Engineer: This site on a DinB family protein from Chloroflexota mixes aromatic and aliphatic side chains with charges of both signs. How does a binder cover the greasy parts while satisfying the charges beside them?

The target sequence is: MRVALIDDLTADLEAARTAFLAALDGVTQEQFVRRPPGDVGDGEERWPIRDVCWHVGQYDDLQRRVILAASEGRALPANDPTHRPAYLNTPDLLREWLAQSRRTLVVLATRLDEDTLNREFEGAAGRTMTARGILKWVAQHERNHIAQVETLRALPPTEER

The starting minibinder, our first baseline, is: MRATDLMAEFLFRALDSLESLGIPAETVGALKDAVRAIGEGLPPPVRRRFYAEALRAFNAFLDEEARRR

Here is the predicted structure of the unmutated complex.
């Protein structure tokens, strides 16, 4: 039996995903792989839209694994970065990636009861966390990347820069 | 080769939901190993179809599970 709180959380996740996918509407392959200008290191500030999509899907998976481990009293998973497979390179394929990652997270979320959602556990760096708080943050973190996507898609073509 | 890797990767991502449904991680791992072994024993065009159809069927199962819970 799902609790009313989980319905609100999953609706928020769906709304965030819908908004993120809307930001991808009409993005061409050139826009998708276009990098920000300049030499700004290796962080997310260098990512094209393609890599933002990869990251957003990985974030769903990481937080699903964190919630599951915490709910079972197991050690939390390390945040081990995984490189995007080279063939996962087009808007259609990254949309499928995002859909599969979100599906997997939502399956977990719908099985949480209110006590599990609100149970406190120690996260990375000693911060107190709950599954409820993590699910809210997943939605907001995705929304925060929408502005990044909009900025990147507005860049001039690489050959004109 | 890459298309086959993509379908298998998505299927294995979907199978991870079994942990969320209460299946122990080691059992899910053994299932992935078995599925991989089956796929590797198939000719490539059949292997691609096998992974694609398995993914479709399993995602339908997951979607129904999410609605029921």
């Amino acid at each position: 039996m799902r609790v009313a709180l989980i319905d609100d959380l999953t609706a928020d996740l769906e709304a965030a995903r819908t908004a993120f996918l809307a930001a991808l509407d009409g993005v061409t392959q050139e826009q998708f792989v276009r990098r920000p200008p300049g030499d700004v290191g290796d962080g997310e500030e260098r990512w094209p839209i393609r890599d933002v999509c990869w990251h957003v899907g990985q974030y769903d998976d990481l937080q699903r694994r964190v919630i599951l481990a915490a709910s079972e009293g197991r050690a939390l998973p390390a945040n081990d970065p995984t490189h995007r497979p080279a063939y996962l390179n087009t808007p259609d394929l990254l949309r499928e990636w995002l859909a599969q990652s979100r599906r997997t997270l939502v399956v977990l979320a719908t099985r949480l009861d209110e006590d599990t959602l609100n149970r406190e556990f120690e996260g990375a760096a000693g911060r107190t966390m709950t599954a409820r708080g993590i699910l809210k943050w997943v939605a907001q973190h995705e929304r925060n990347h929408i502005a990044q996507v909009e900025t990147l898609r507005a860049l001039p073509p690489t050959e004109e820069r | 080769m890459r298309a086959t890797d993509l379908m298998a990767e998505f299927l294995f991502r979907a199978l991870d939901s079994l942990e969320s449904l209460g299946i122990p991680a080691e059992t899910v791992g053994a299932l992935k190993d078995a599925v991989r072994a089956i796929g590797e024993g198939l000719p490539p065009p059949v292997r691609r179809r096998f992974y694609a159809e398995a993914l479709r069927a399993f995602n339908a199962f997951l979607d129904e599970e999410a609605r029921r819970r």

Analyst: Its first helix lies against the target's Trp97, Val107 and Asp61, while its third reaches the target's Arg103. All structures and binding outcomes here are computed predictions, not measurements. Each mutation is made in the binder and judged against the baseline, the best design so far.

Engineer: I'm deciding whether to order D63E. Does it bind better or worse than the baseline?

Analyst: Worse; predicted binding drops, so Asp63 stays in helix 3. Glutamate keeps the salt bridge to target Arg103, but binder Leu62 loses contact with that arginine, and binder Arg2 leaves target Tyr87. The extra methylene may disturb the fit despite preserving the charge.

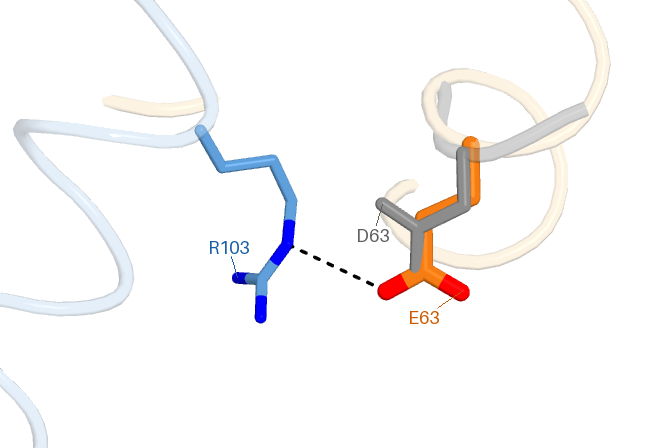
D63E beside target Arg103, with the old side chain gray, the new one orange and the target blue. In every panel, a dashed line is a polar contact in that particular model; the text goes by what most predictions agree on, which may be fewer bonds.

Engineer: Would you label S20T a gain, a loss or neutral?

Analyst: A predicted loss, so it is dropped. In helix 1, Ser20 rests against target Leu108, and threonine also reaches Val107. However, binder Asp16 loses its salt bridge to target Arg64, and packing on target Asp61 and Tyr87 is reduced. The branched side chain may shift the helix.

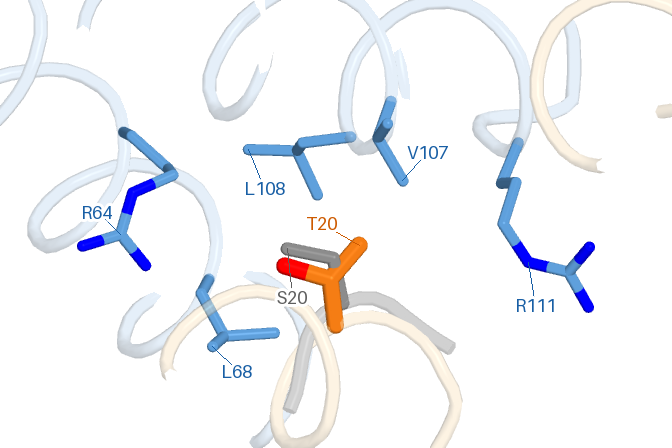
S20T among target Arg64, Leu68, Val107, Leu108 and Arg111.

Engineer: How is binding affected by M7K with R13K?

Analyst: Positively, in the prediction, and both enter the baseline. Loop residue Met7 has no steady partner, whereas Lys7 pairs with target Glu96. In helix 1, Lys13 keeps arginine's salt bridge to target Asp61 and its packing on Trp97 and Q100's side of the site, adding target Ser101 but losing a backbone hydrogen bond to Thr104. Either mutation could supply the benefit.

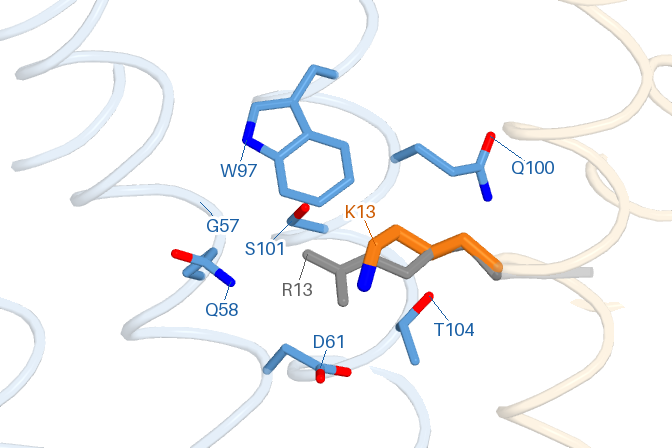
R13K with target residues including Asp61, Trp97, Gln100 and Ser101.

Engineer: What is the expected affinity change for K13E with D63E?

Analyst: A predicted decrease, so neither is kept. Glu13 faces target Asp61 with a like charge where lysine offers a salt bridge. Glu63 still pairs with target Arg103, but binder Leu62 again loses that contact. Repulsion is plausible, though D63E is already unfavorable alone.

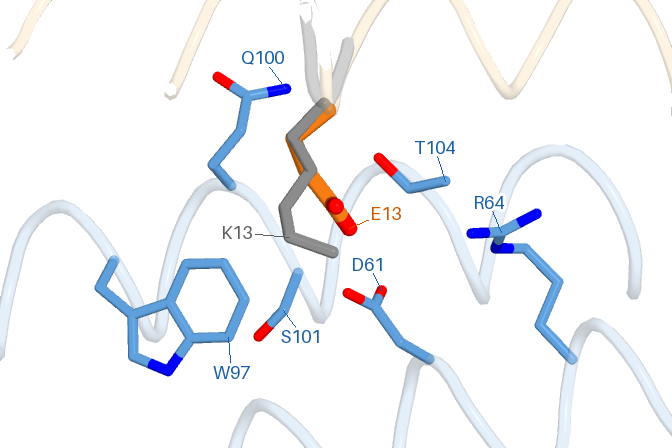
K13E near target Asp61, Trp97, Gln100, Ser101 and Thr104.

Engineer: Predict the effect of F10G with R69W on complex formation.

Analyst: It is predicted to be strongly disfavored, and the baseline stands. Phe10, in helix 1, sits against target Leu88, Glu96 and Trp97, while the binder's terminal Arg69 pairs with target Asp7. The variant cannot be placed reliably, so its contacts are unknown. Losing the aromatic ring is a likely cause, but the tryptophan may contribute.

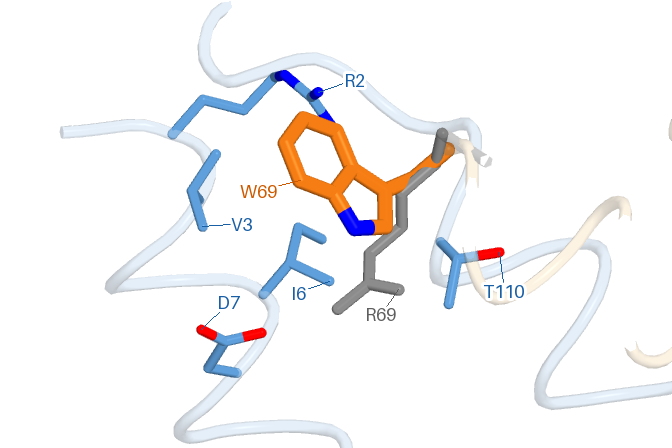
R69W with target Arg2, Val3, Ile6, Asp7 and Thr110.

Engineer: Is E9P with R69G neutral as far as binding goes?

Analyst: Yes, neutral as modelled, and neither carries forward. Near the start of helix 1, Pro9 packs against target Tyr87, which Glu9 only grazes. Gly69 gives up the salt bridge to target Asp7 and most contact with Thr110. The effects may both be small, or they may cancel.

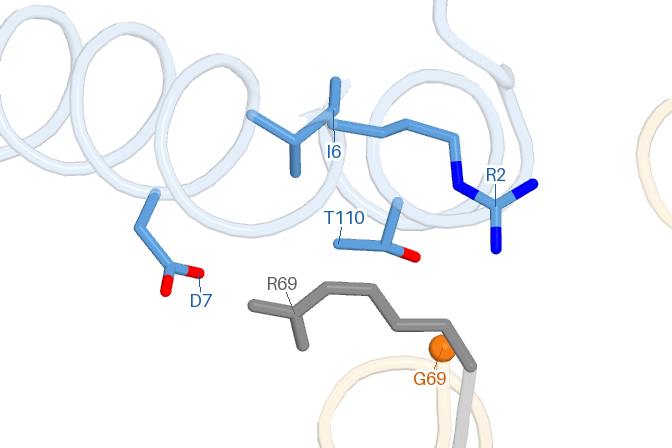
R69G with target Arg2, Ile6, Asp7 and Thr110.

Engineer: Suppose I order E19S with L21D. Is binding better or worse?

Analyst: Far worse; predicted binding drops sharply, so both helix 1 mutations are discarded. Ser19 exchanges glutamate's packing on target Leu68 for a hydrogen bond to target Arg64, which loses its bridge to binder Asp16. Asp21 pairs with target Arg111 but lacks leucine's packing there and on Val107. The new polar contacts probably cannot repay the lost hydrophobic burial, though neither mutation is isolated.

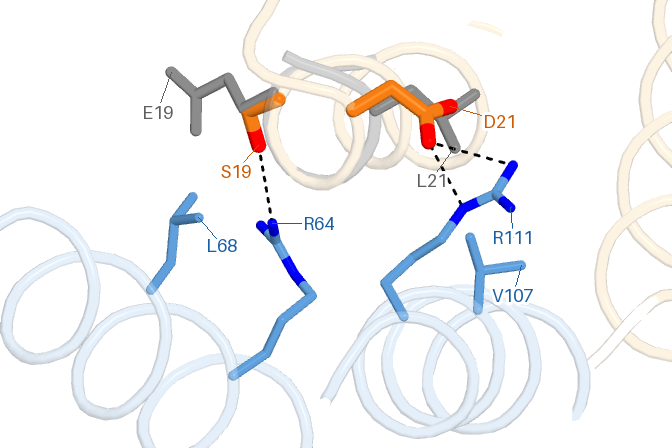
E19S and L21D with target Arg64, Leu68, Val107 and Arg111.

Engineer: Gain, loss or neutral for E19D?

Analyst: Neutral by prediction, so Glu19 remains. The shorter acid still touches target Leu68 and picks up a salt bridge to target Arg64 as binder Asp16 loses its own. That looks like one acid substituting for another.

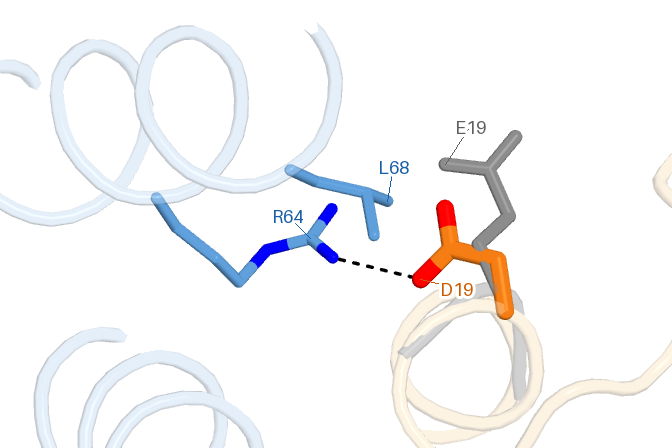
E19D beside target Arg64 and Leu68.

Engineer: How does A14G affect binding?

Analyst: Positively, as computed, and it joins the baseline. Both residues only brush target Gln100 and Thr104 from helix 1. With glycine, binder Phe10 gains a backbone hydrogen bond to target Gln100, and binder Asp16 no longer sits near the like charge of target Asp61. Glycine usually costs helix stability, but removing the methyl may let this helix settle better.

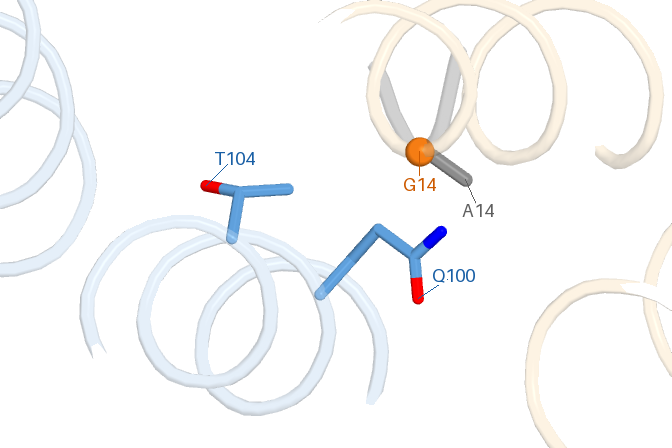
A14G beside target Gln100 and Thr104.

Engineer: What affinity change should I expect from A66Y?

Analyst: A decrease is expected, so Ala66 stays. Alanine skims the target from helix 3, whereas tyrosine packs against target Thr10, Val106 and Thr110 and hydrogen bonds to target Glu14. Those gains don't explain the result, although binder Asp16 does move back near target Asp61.

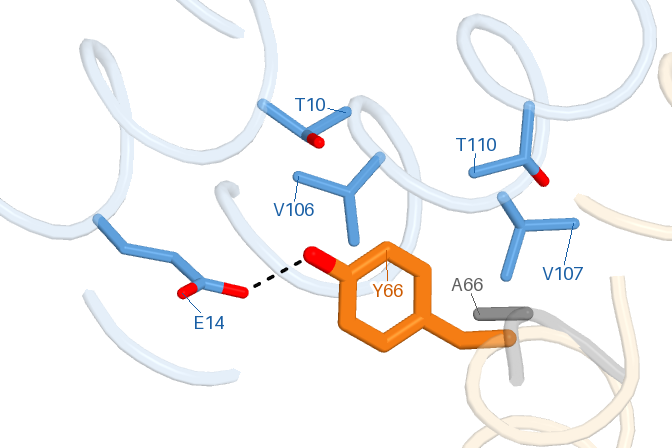
A66Y among target Thr10, Glu14, Val106, Val107 and Thr110.

Engineer: What is the prediction for complex formation with A8P?

Analyst: It is predicted to be favored, making this the new baseline. Neither residue holds a target contact at the start of helix 1. Elsewhere, binder Met1 settles onto target Asp92, Leu93 and Glu96, while binder Leu6 leaves target Tyr87 and binder Lys7 loses its bridge to Glu96. Proline restricts the backbone and often suits a helix's first turn, so it may redirect the preceding loop.

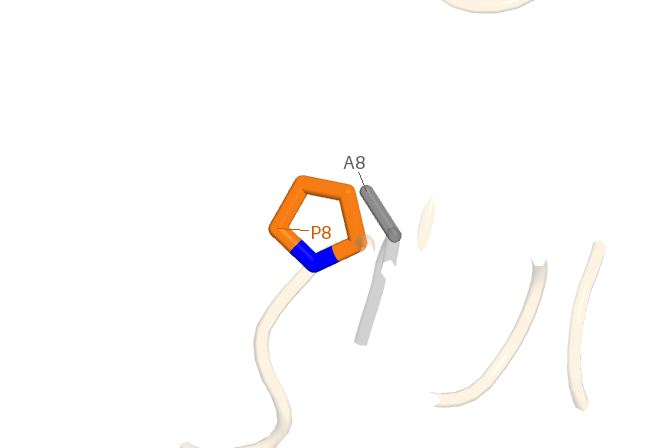
A8P, with no target residue close enough to be drawn.

Engineer: Is E9D with F10R a neutral change?

Analyst: No, it's predicted to be detrimental, and neither is kept. In this baseline, Glu9 hydrogen bonds to target Tyr87 and packs against it and Trp97. Asp9 keeps the bond but loses the Tyr87 packing. Arg10 gains a salt bridge to target Glu96 but loses phenylalanine's contacts with target Tyr87 and Leu88. Together they seem to cover this hydrophobic patch less well.

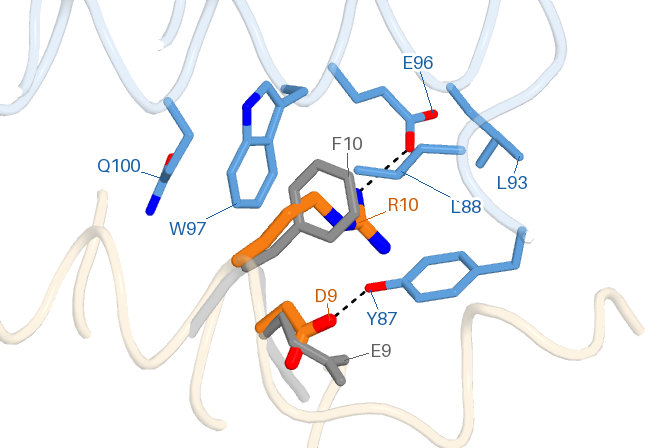
F10R and E9D with target residues including Tyr87, Leu88, Glu96 and Trp97.

Engineer: If I order D16A, does it bind better or worse?

Analyst: Worse; modelled binding falls, so Asp16 stays in helix 1. Alanine hardly reaches target Arg64 and cannot replace the salt bridge, and binder Glu19 also loses its pairing with target Arg74. Unlike in E19D, no other acid takes over at Arg64, which may explain the difference.

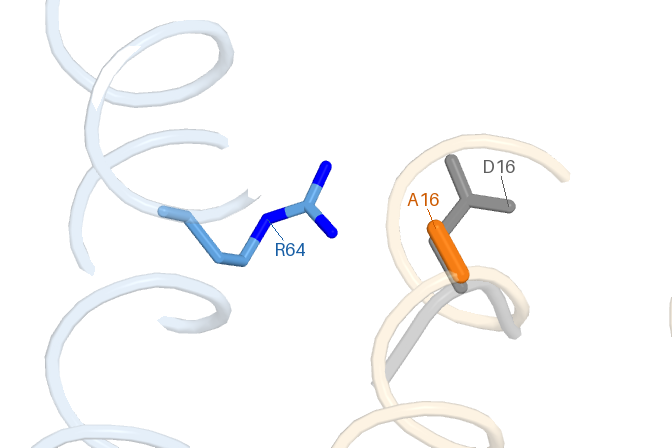
D16A beside target Arg64.

Engineer: Which label fits E9I: gain, loss or neutral?

Analyst: A computed loss, leaving the baseline unchanged. Isoleucine touches target Tyr87 but lacks glutamate's hydrogen bond to it and contact with Trp97. The binder's loop also rearranges, with Lys7 regaining target Glu96 and Met1 losing its packing. Glu9 may matter mainly in this loop arrangement, since the earlier design containing E9P is neutral.

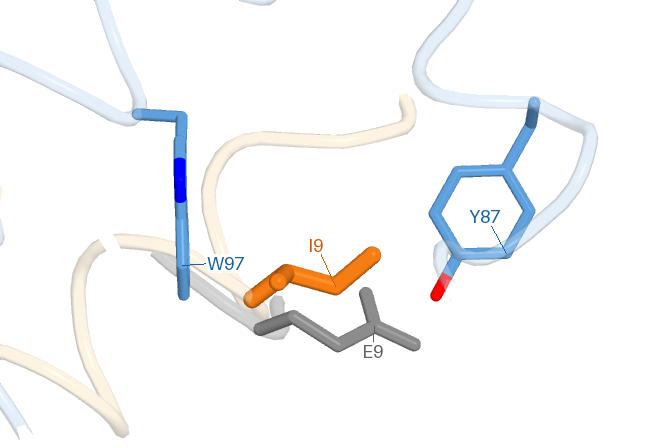
E9I beside target Tyr87 and Trp97.

Engineer: How is binding affected by R69K?

Analyst: It isn't, really, in the prediction, so Arg69 remains. Lysine preserves the salt bridge to target Asp7 and loses packing on target Thr110. That packing appears to matter little at the binder's tip.

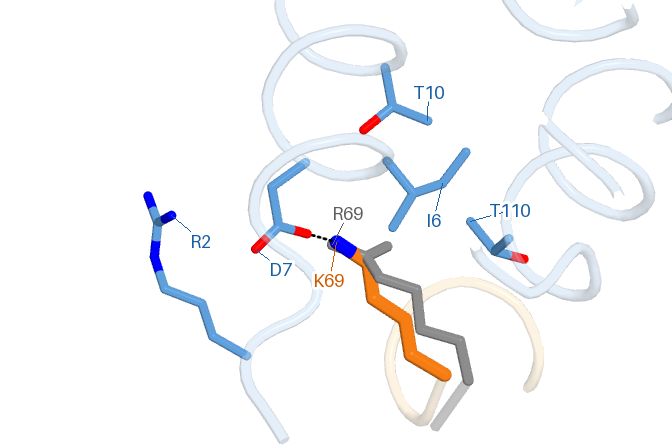
R69K with target residues including Asp7 and Thr110.

Engineer: What is the expected affinity change for E65Q?

Analyst: None to speak of is predicted, and Glu65 stays in helix 3. Glutamine gives up the salt bridge to target Arg111 and only grazes target Thr110. Salt bridges often contribute little when water can satisfy the charges instead, which may apply here.

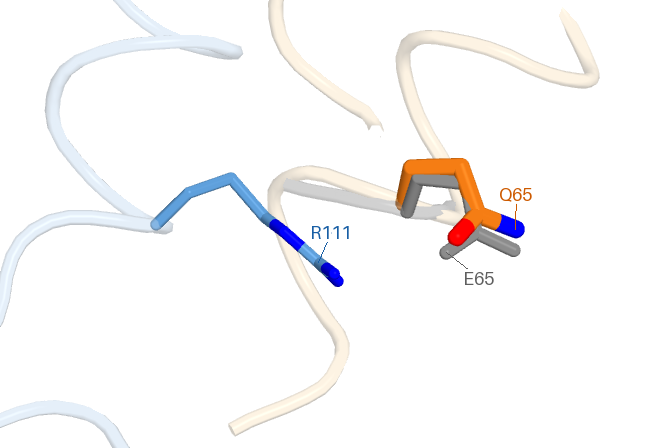
E65Q beside target Arg111.

Engineer: Predict what K7S does to complex formation.

Analyst: It is predicted to be disfavored, so Lys7 is retained. Lysine now lies against target Tyr87, which serine scarcely reaches. Binder Met1 also loses target Asp92 and Glu96, and binder Leu6 loses Glu96 too. The lysine may help hold this loop in place.

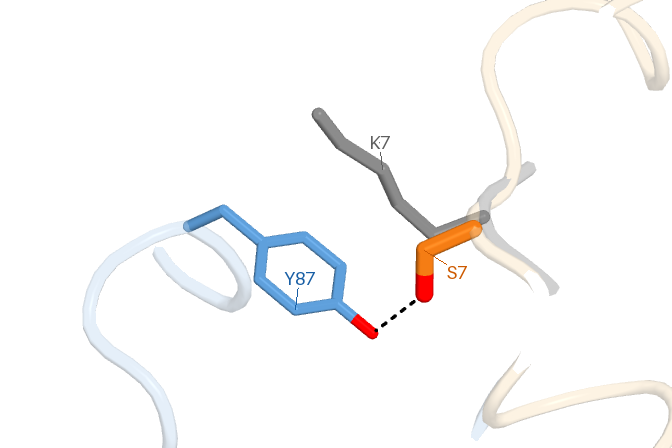
K7S beside target Tyr87.

Engineer: Is D63R neutral for binding?

Analyst: No, it's predicted to be severely detrimental, and it is discarded. It replaces the acid paired with target Arg103 by another positive charge. Repulsion is a reasonable inference, but the variant has no dependable bound structure to confirm it.

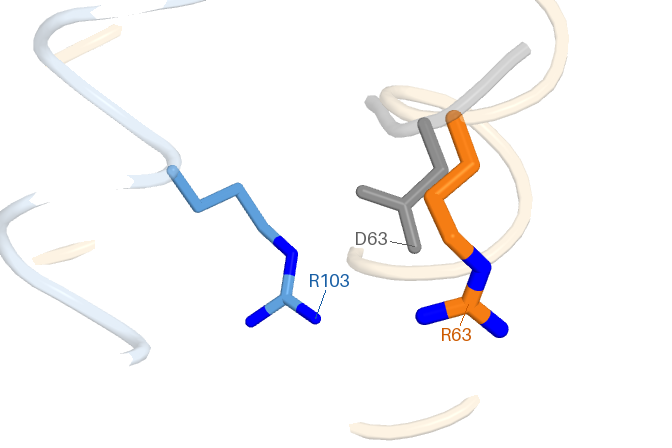
D63R laid onto the baseline's pose, beside target Arg103.

Engineer: Which design comes out best overall?

Analyst: The one carrying M7K, A8P, R13K and A14G. It is predicted to bind far better than the start, with a confidently modelled interface.

Its sequence is: MRATDLKPEFLFKGLDSLESLGIPAETVGALKDAVRAIGEGLPPPVRRRFYAEALRAFNAFLDEEARRR

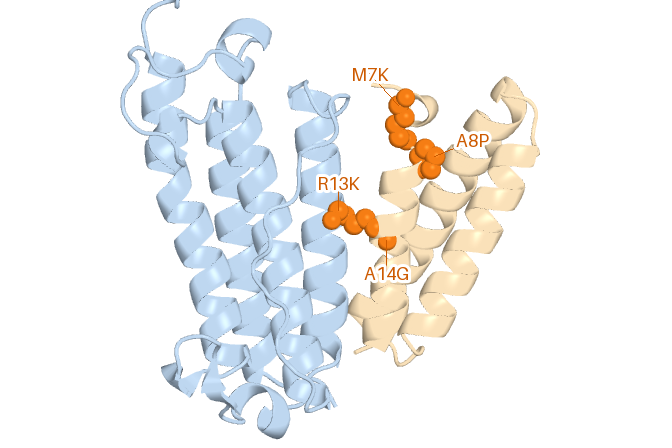
The final complex, with the target pale blue, the binder pale orange and side chains that differ from the start as orange spheres.

Engineer: So what does this target want from a binder?

Analyst: The predictions favor hydrophobic cover flanked by matched charges. Binder Phe10 covers target Tyr87, Leu88 and Trp97, while binder Leu21 and Leu62 cover target Val107, though the case for these rests on contacts and paired mutations. The favored charges are lysine at binder position 13 facing target Asp61, an acid at 16 or nearby facing target Arg64, and aspartate specifically at 63 facing target Arg103.

They also favor small residues at binder positions 14, 20 and 66, proline at 8, and Lys7 and Glu9 against target Tyr87. Binder positions 65 and 69 tolerate conservative changes. They disfavor like charges across the interface, extra bulk at the small positions, and trading hydrophobic packing for a new salt bridge.